The surface this nanobody covers is mostly helical, a mix of nonpolar, polar and charged side chains on an ECF-subfamily RNA polymerase sigma-70 factor from Granulicella. All structures and outcomes here come from computation, and no affinity has been measured.

Target, possibly one domain of the protein: MNRLKEPIVYQAHSNDPPGSSDRGIRRDAAFSLLVHRQTQFLYRIALSLVRNPQDAEDVVQETLLKLFRGEAWLQMENERAFLARAVWRVGLNHLARSGAKAMRHAEDVTVMNLAAPGDSPEDRAVDMSQRRLLHRLIDALPEDLRQPLLLSAVEGISSAEVGYTLDLPEGTVRTRIMRARNELKRRFAAGTQGSSEVRR

Starting nanobody: EVQLVESGGGLVQPGGSLRLSCTTSTSLSSLLYIGWYRQAPGKQRELVASIPLRVLIVYADSMKGRFTISRDNARNTVFLEMNNLTTEDTAVYYCNAGLFSAGSGDYQYWGQGTQVTVSS

The two are predicted to dock like this:
């Protein structure tokens, strides 16, 4: 009686709540479409934070599963901003679970990511060394500068979206991004001056 | 790059059943989602069923109780069991899958489609 006349989508072998509603069915379909259109954006955000492709995939999957179980995503006013905050929070929790590894991992990930054949060995070696320096300098930033900076580097993200993600006023975000960029430029120049003296 | 090959479509009478298969060129566990869409003549493509996030199962409203999606990881194959078919189920059925792509924007793939026709 119940299953033949109801256009309900759940498989019959779950412990679903009594009488899945039309709202629940439309909810699940809307969620599937959300996954289809937003996965790449979420992955880029996760990757900017965790810097490891496999970890970024796990962060995205965990984020989307958490959203599916809850209902807060049904009330999104700005989908991109909401999802950016969600994936960012999961990413931070992921890093906290691996705190000691995170410090060593940044150097290990840089070395692993640079092991690719291709161009001149000298050019790759210099590029790898500068990338490692940049990553170390970013990791050394205070968190209140580092997080806005990392988010701001994601393609197409606005200062307002960064502010929503971090629960900060947009003006504060702009100031922190500017300060983070200036600090990195200063420290990166000092670091490359030590290694680029031979070049001149 | 993922290749998707559908099979199992055909002609069936109302009340009948069909089983569609979608075989992938990559492990199902490497996919963020895989599932089925359909498009009837003159209509927009619509979700039928999917397996998002590797562990969830989602059906469109109209598929309740009649359709079952399942998978065989060893054969890299996803199935759609369709029962109690009506003429309203006549459409081209497409397999669709997506990846965690950060690159050129190619993050989802479609099969060529398989025709399902429900007719007396």
């Amino acid at each position: 009686m119940n299953r033949l006349k109801e256009p309900i989508v759940y498989q019959a072998h779950s412990n679903d709540p009594p009488g899945s509603s039309d709202r629940g069915i439309r909810r699940d379909a809307a969620f599937s479409l959300l996954v289809h259109r937003q996965t790449q954006f979420l992955y880029r955000i996760a990757l900017s934070l965790v810097r490891n492709p496999q970890d970024a995939e796990d962060v995205v999957q965990e984020t989307l599963l958490k959203l599916f179980r809850g209902e807060a995503w049904l009330q999104m006013e700005n989908e991109r901003a909401f999802l950016a905050r969600a994936v960012w929070r999961v990413g931070l929790n992921h890093l906290a679970r691996s705190g000691a590894k995170a410090m060593r991992h940044a150097e290990d990930v840089t070395v692993m990511n640079l092991a690719a054949p291709g161009d001149s060995p000298e050019d790759r070696a210099v590029d790898m060394s500068q990338r490692r320096l940049l990553h170390r300098l970013i990791d050394a930033l205070p968190e209140d500068l580092r997080q806005p900076l990392l988010l701001s580097a994601v393609e197409g993200i606005s200062s307002a979206e960064v502010g929503y993600t971090l629960d900060l006023p947009e003006g504060t975000v702009r100031t922190r991004i500017m300060r983070a960029r200036n600090e990195l430029k200063r420290r990166f120049a000092a670091g490359t001056q030590g290694s680029s003296e031979v070049r001149r | 790059e993922v290749q998707l090959v559908e099979s199992g479509g055909g002609l069936v009478q109302p009340g009948g059943s069909l089983r569609l298969s979608c075989t992938t060129s990559t492990s199902l566990s490497s996919l963020l989602y895989i599932g089925w869409y359909r498009q009837a003549p003159g209509k927009q493509r619509e979700l039928v069923a999917s397996i998002p996030l590797r562990v969830l199962i989602v059906y469109a409203d109209s598929m309740k109780g009649r359709f079952t999606i399942s998978r065989d990881n060893a054969r890299n194959t996803v199935f759609l069991e369709m029962n109690n078919l009506t003429t309203e189920d006549t459409a081209v059925y497409y397999c669709n899958a997506g990846l965690f792509s950060a690159g050129s924007g190619d993050y989802q793939y479609w099969g060529q489609g398989t025709q399902v026709t429900v007719s007396s």

Residues are numbered sequentially along each chain, not by an antibody scheme. Mutations are always in the binder, and each mutant is made from, and compared with, the best design so far. At first that is the starting nanobody, which the modelling cannot place reliably on the target.

## Mutant 1: L32M/V58Y

Claim: L32M/V58Y leaves predicted binding about the same. True or false?

Prediction: False; the mutant binds worse. It puts a flexible methionine in CDR1 and a bulky aromatic ring in CDR2. Neither design has a dependable pose, so contacts cannot explain the drop.

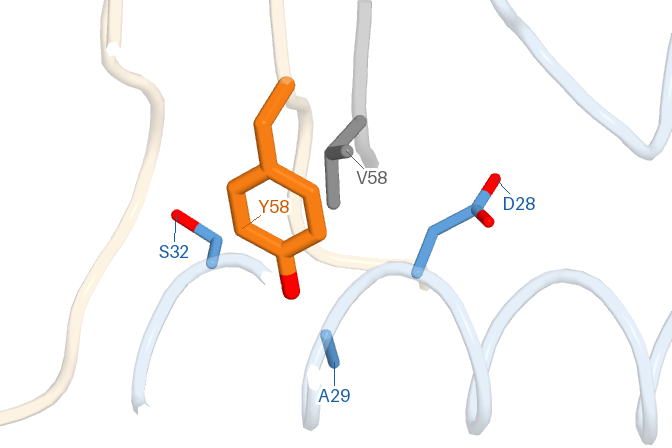
V58Y near target D28, A29 and S32, with the old side chain gray, the new one orange and the target's residues blue. Each close-up shows one of several predicted models, with close polar atoms joined by dashes; the description keeps to bonds found in a majority of the models.

## Mutant 2: I57N

Could I57N boost the binder's expected affinity?

Prediction: No, binding likely stays level. A polar amide replaces a branched hydrocarbon in CDR2, and the binding mode remains uncertain. The mutation is not kept.

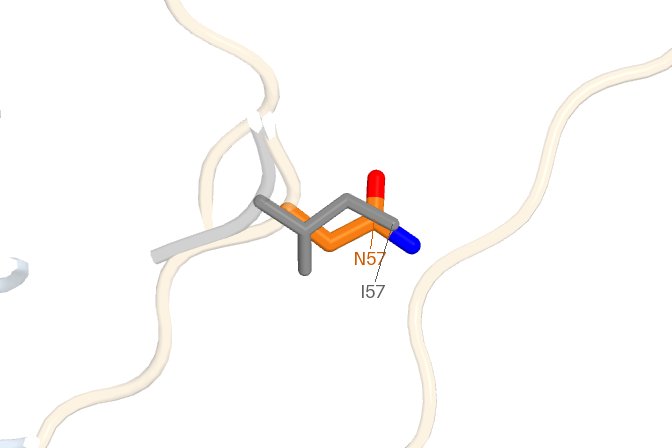
I57N, with no target residue close enough to draw.

## Mutant 3: L99E/G103L/Y107R

How would you characterise the impact of L99E/G103L/Y107R on the modelled bound state?

Prediction: It is destabilised. CDR3 gains opposite charges and trades a flexible glycine for leucine. With no trustworthy pose, the cause stays open.

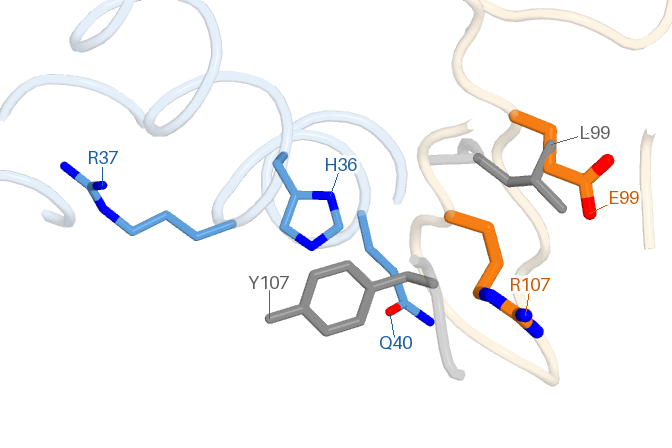
Y107R and L99E with target H36, R37 and Q40.

## Mutant 4: Y33L/Y59I

Is Y33L/Y59I a neutral change as far as predicted binding goes?

Prediction: No, it is detrimental. Tyrosines in CDR1 and CDR2 give up their rings and hydroxyls for aliphatic side chains. The placement is still too uncertain to show which loss matters.

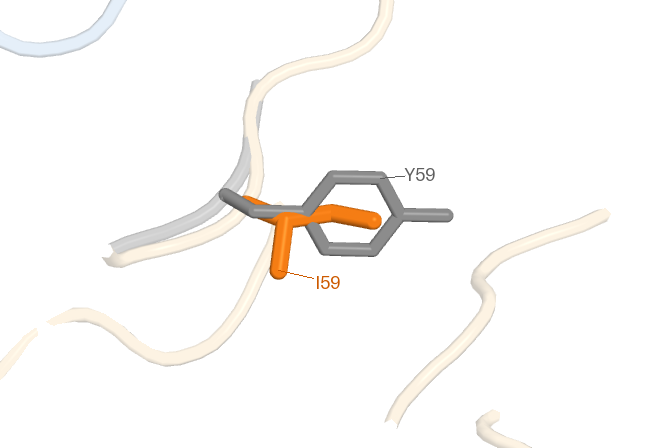
Y59I, with no target residue within drawing range.

## Mutant 5: Y33T/L53E

If Y33T/L53E were built, would you expect it to beat the best design so far?

Prediction: Probably not; it would fall short. Binder position 33 in CDR1 shrinks, and position 53 in CDR2 turns from greasy to acidic. Again there are no reliable contacts to interpret.

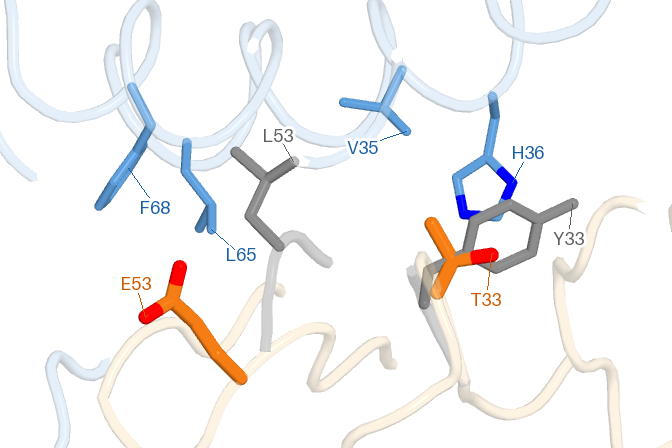
L53E and Y33T with target V35, H36, L65 and F68.

## Mutant 6: I57A

Claim: I57A and the best design so far are predicted to bind about equally. True or false?

Prediction: False; the mutant binds worse. Since asparagine is tolerated at this CDR2 position, size may matter more than greasiness, though no settled pose supports that idea. The starting nanobody remains the best design so far.

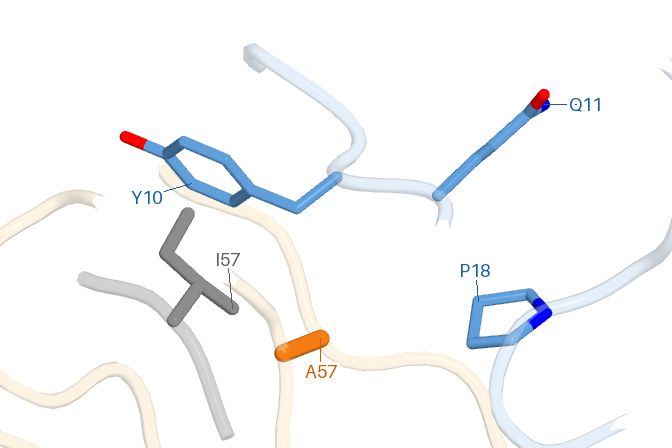
I57A with target Y10, Q11 and P18.

## Mutant 7: S101R/A102S

Could S101R/A102S strengthen predicted binding?

Prediction: Yes, it likely does, and a credible pose now appears. In CDR3, binder R101 lies against target Y43 and P53 and forms a salt bridge with target E57. Arginine suits such a spot, offering a long stem for packing and a positive tip for the acid. Binder S102 makes no lasting contact, so the arginine is the likelier cause, although neither mutation is tested alone. Both are carried forward.

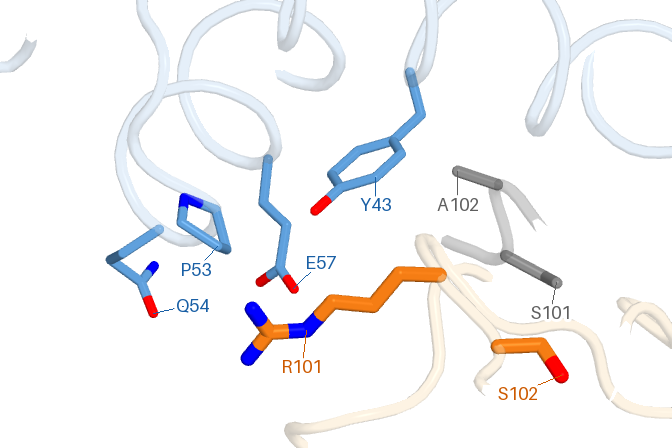
S101R and A102S with target Y43, P53, Q54 and E57.

## Mutant 8: R54H

What does R54H do to the modelled bound state?

Prediction: It is greatly destabilised. Binder R54, in CDR2, hydrogen-bonds to target Q61, and with histidine the binder no longer has a reliable pose. Histidine is shorter and mostly uncharged, so it probably cannot stand in for arginine beside target Q61 and the nearby acids.

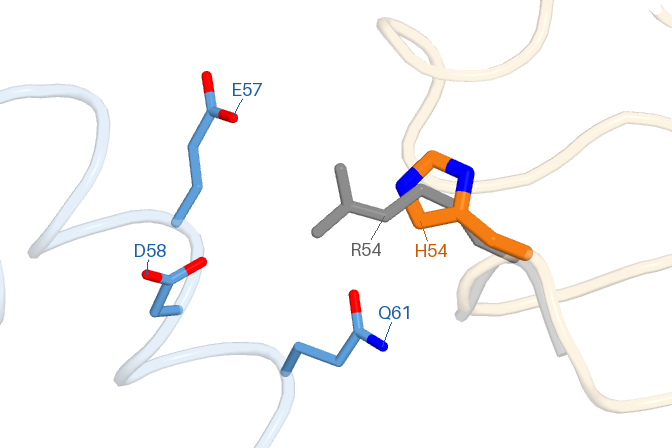
R54H with target E57, D58 and Q61.

## Mutant 9: L56N

Is L56N neutral for predicted binding?

Prediction: No, it is highly detrimental. Binder L56, in CDR2, rests on target L65 and F68, and the pose becomes uncertain once it is replaced. Asparagine is similar in size, so the likely problem is polarity: this oily patch offers an amide nothing in return for the water it would shed.

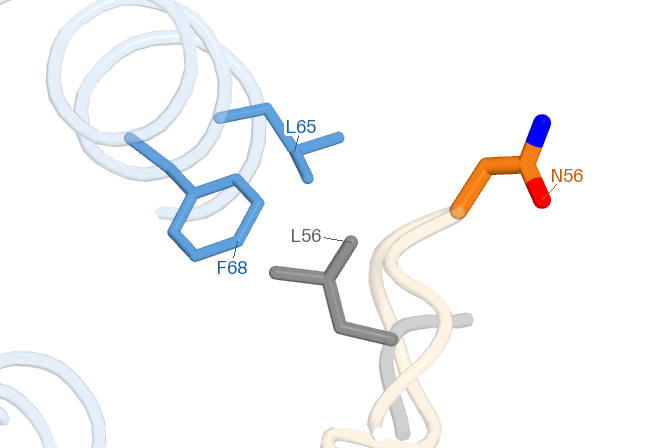
L56N with target L65 and F68.

## Mutant 10: G98V

Would a nanobody carrying G98V be expected to outdo the best design so far?

Prediction: Most likely, yes. The CDR3 glycine has no steady contact, whereas valine nestles against target H36 and T39, plausibly filling empty space and stiffening the loop. The pose shifts as well: binder Y33 gains a hydrogen bond to target S32, while binder D61 loses its packing and salt bridge with target R26. G98V is carried forward.

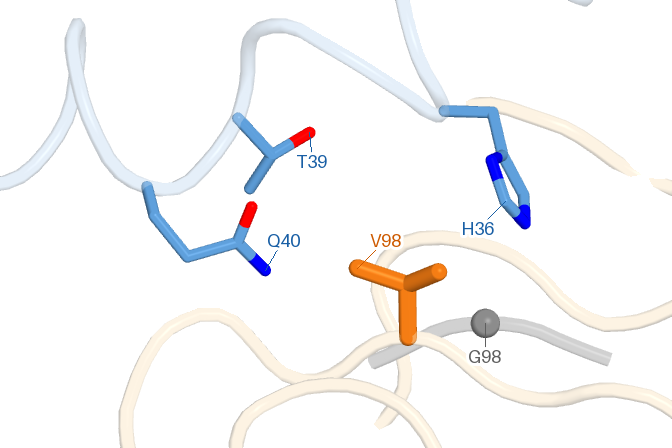
G98V with target H36, T39 and Q40.

## Mutant 11: Y33F/L99P/D106N

Claim: Y33F/L99P/D106N makes little difference to predicted binding. True or false?

Prediction: False; the mutant binds worse. Binder F33, lacking the hydroxyl, loses the hydrogen bond to target S32 but still lies against S32 and H36, and adds V35. In CDR3, L99 only grazes target T39 and Q40, while P99 makes a backbone hydrogen bond to Q40. Binder position 106 loses its charge but has no steady contact either way. These mixed changes do not single out a cause.

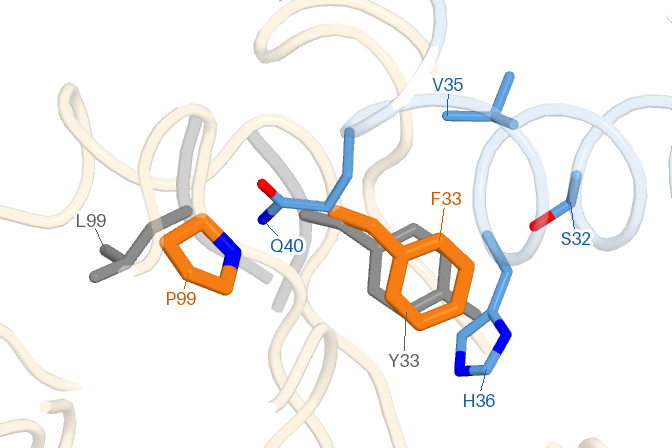
Y33F and L99P with target S32, V35, H36 and Q40.

## Mutant 12: R54L/R101K/Y107F

Could R54L/R101K/Y107F raise the expected affinity?

Prediction: No, it likely reduces binding sharply, and no dependable pose survives. Beforehand, binder R54 and R101 both form salt bridges with target E57, R54 also hydrogen-bonds to target Q61, and binder Y107 leans on target Q40. Leucine can make neither of R54's bonds, and lysine keeps the charge but lacks arginine's broad, flat tip. Losing R54 may be enough, as R54H suggests, but the effects cannot be separated.

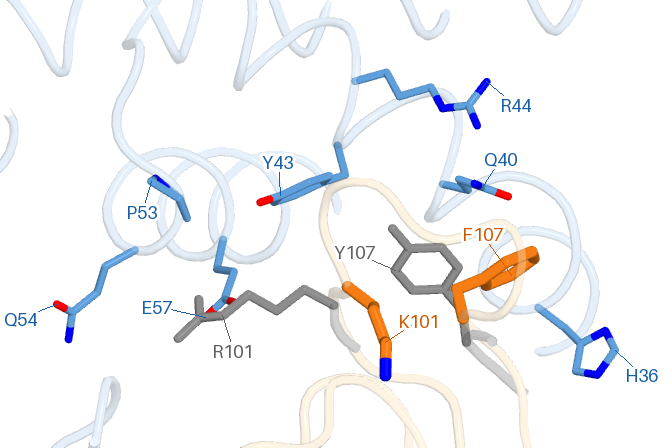
R101K and Y107F with target H36, Q40, Y43, R44, P53, Q54 and E57.

## Mutant 13: L32A/Y33F/L56I

How does L32A/Y33F/L56I affect the modelled bound state?

Prediction: It is stabilised. In CDR1, A32 keeps the leucine's contact with target T39 but not V35, and F33 stays against target S32 and H36 without the hydrogen bond. Binder I56 covers target L65 and F68 as leucine does, preserving the nonpolar match that asparagine lacks.

The pose shifts, bringing binder P52 onto target S32 and V35 and letting binder R101 hydrogen-bond to target Q54. The smaller residue at binder position 32 may allow this reseating, but no mutation can be credited alone. All three are carried forward.

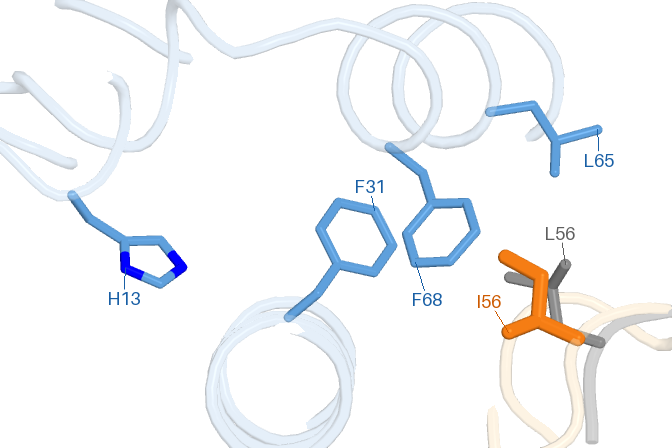
L56I with target H13, F31, L65 and F68.

## Mutant 14: P52V

Is P52V a neutral change in terms of predicted binding?

Prediction: Yes, about neutral. Valine sits against target S32 and V35 just as the CDR2 proline does, suggesting that a compact nonpolar side chain is enough here. The design keeps its proline.

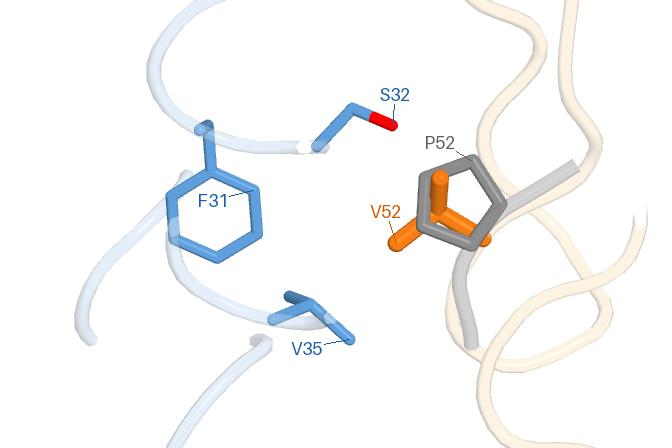
P52V with target F31, S32 and V35.

## Mutant 15: L99P

Assuming L99P were made on its own, would you expect it to beat the best design so far?

Prediction: Most likely, yes. Binder L99 only brushes target T39, whereas P99 forms a backbone hydrogen bond with target Q40. Proline has no backbone NH, so its carbonyl must be the acceptor, and its ring may hold CDR3 in a helpful shape. Binder V98 now reaches target Q40, binder F100 meets target T39, and binder S104 hydrogen-bonds to target E155, although binder Y107 stops packing against Q40. L99P is carried forward.

Both Y33F and L99P from mutant 11 are now in an improved design. That casts suspicion on D106N, though the surrounding sequence differs too.

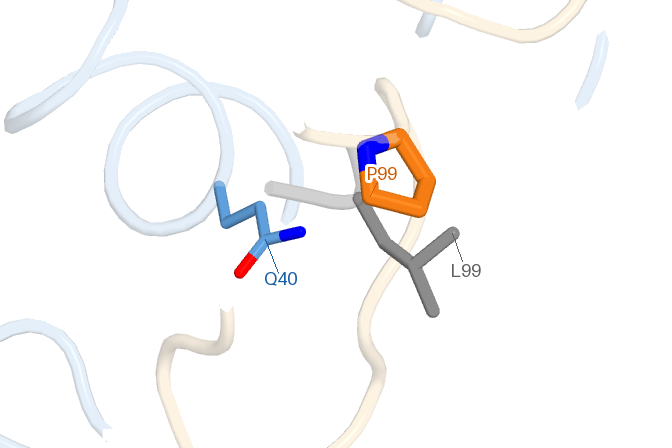
L99P with target Q40.

## Mutant 16: Y59F/R101Y/G103S

Claim: Y59F/R101Y/G103S matches the best design so far in predicted binding. True or false?

Prediction: False; the mutant binds worse. Binder Y101 still touches target Y43 but loses arginine's packing with P53, hydrogen bond to Q54 and salt bridge with E57. The pose shifts, and binder Y107 gains contact with target H36, but binder S102, S104 and G105 lose their links to target Q40, E155 and R44, respectively. Binder positions 59 and 103 make at most glancing contact before and after, so R101Y is the main suspect.

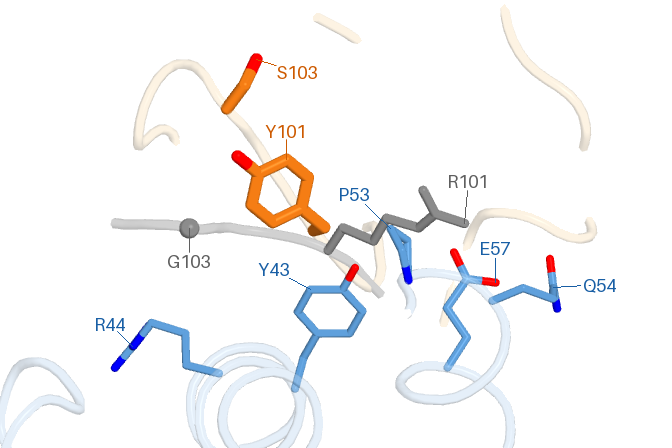
R101Y and G103S with target Y43, R44, P53, Q54 and E57.

## Mutant 17: L53I/R101Y/S104R

Could L53I/R101Y/S104R improve predicted binding?

Prediction: No, it likely weakens binding greatly. Binder I53 keeps the leucine's packing with target Q61, L64 and L65, but loses F31, V35 and the backbone hydrogen bond to Q61. Branching closer to the backbone may fit this hydrophobic site less well. Binder Y101 again retains only target Y43, and binder R104 loses serine's hydrogen bond to target E155, despite its complementary charge.

Other CDR3 contacts with target T39, Q40 and R44 also vanish. Binder R54 gains a salt bridge with target D58 and contacts with Q61, apparently too little to compensate. The mutations' separate shares are unknown.

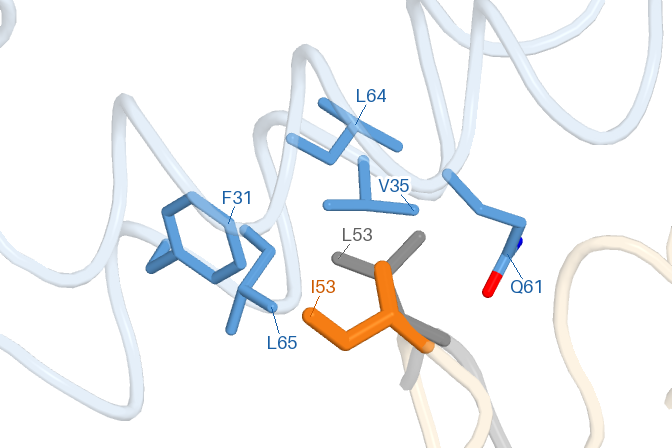
L53I with target F31, V35, Q61, L64 and L65.

## What the target asks of a binder

The best design overall is mutant 15, carrying L32A/Y33F/L56I/G98V/L99P/S101R/A102S. It has a confidently modelled interface and is predicted to bind far better than the starting nanobody.

Final sequence: EVQLVESGGGLVQPGGSLRLSCTTSTSLSSLAFIGWYRQAPGKQRELVASIPLRVIIVYADSMKGRFTISRDNARNTVFLEMNNLTTEDTAVYYCNAVPFRSGSGDYQYWGQGTQVTVSS

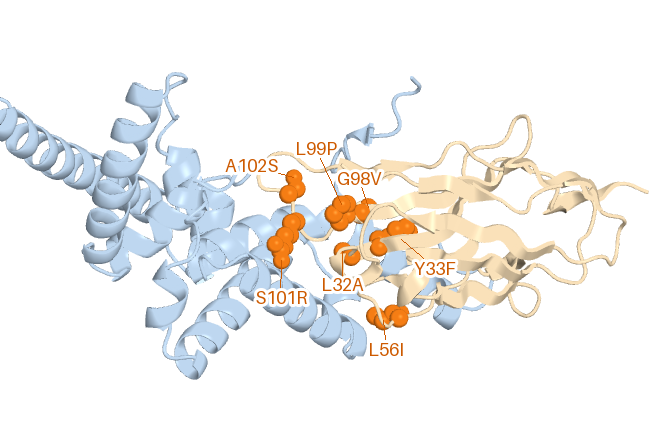
The final complex, with the target pale blue, the binder pale orange and side chains that differ from the start as orange spheres.

The predictions favor nonpolar CDR2 side chains over the patch formed by target F31, V35, L64, L65 and F68: leucine at binder position 53, leucine or isoleucine at 56, and proline or valine at 52. Around target E57, they favor arginines at binder positions 54 and 101, both forming salt bridges, with R101 also reaching target Y43, P53 and Q54.

Along the target helix bearing S32, H36, T39 and Q40, the favored design has A32 and F33 in CDR1 and V98, P99 and F100 in CDR3, with the valine and proline each supported by a single-mutation comparison. Further along CDR3, binder S104 and G105 hydrogen-bond to target E155, and binder D106 pairs with target R44.

The predictions argue most directly against a polar amide at binder position 56 and histidine at 54. Every mutant that replaces R101 also fares worse, as does the one combining L53I and S104R with such a replacement, but those warnings rest on combined mutations.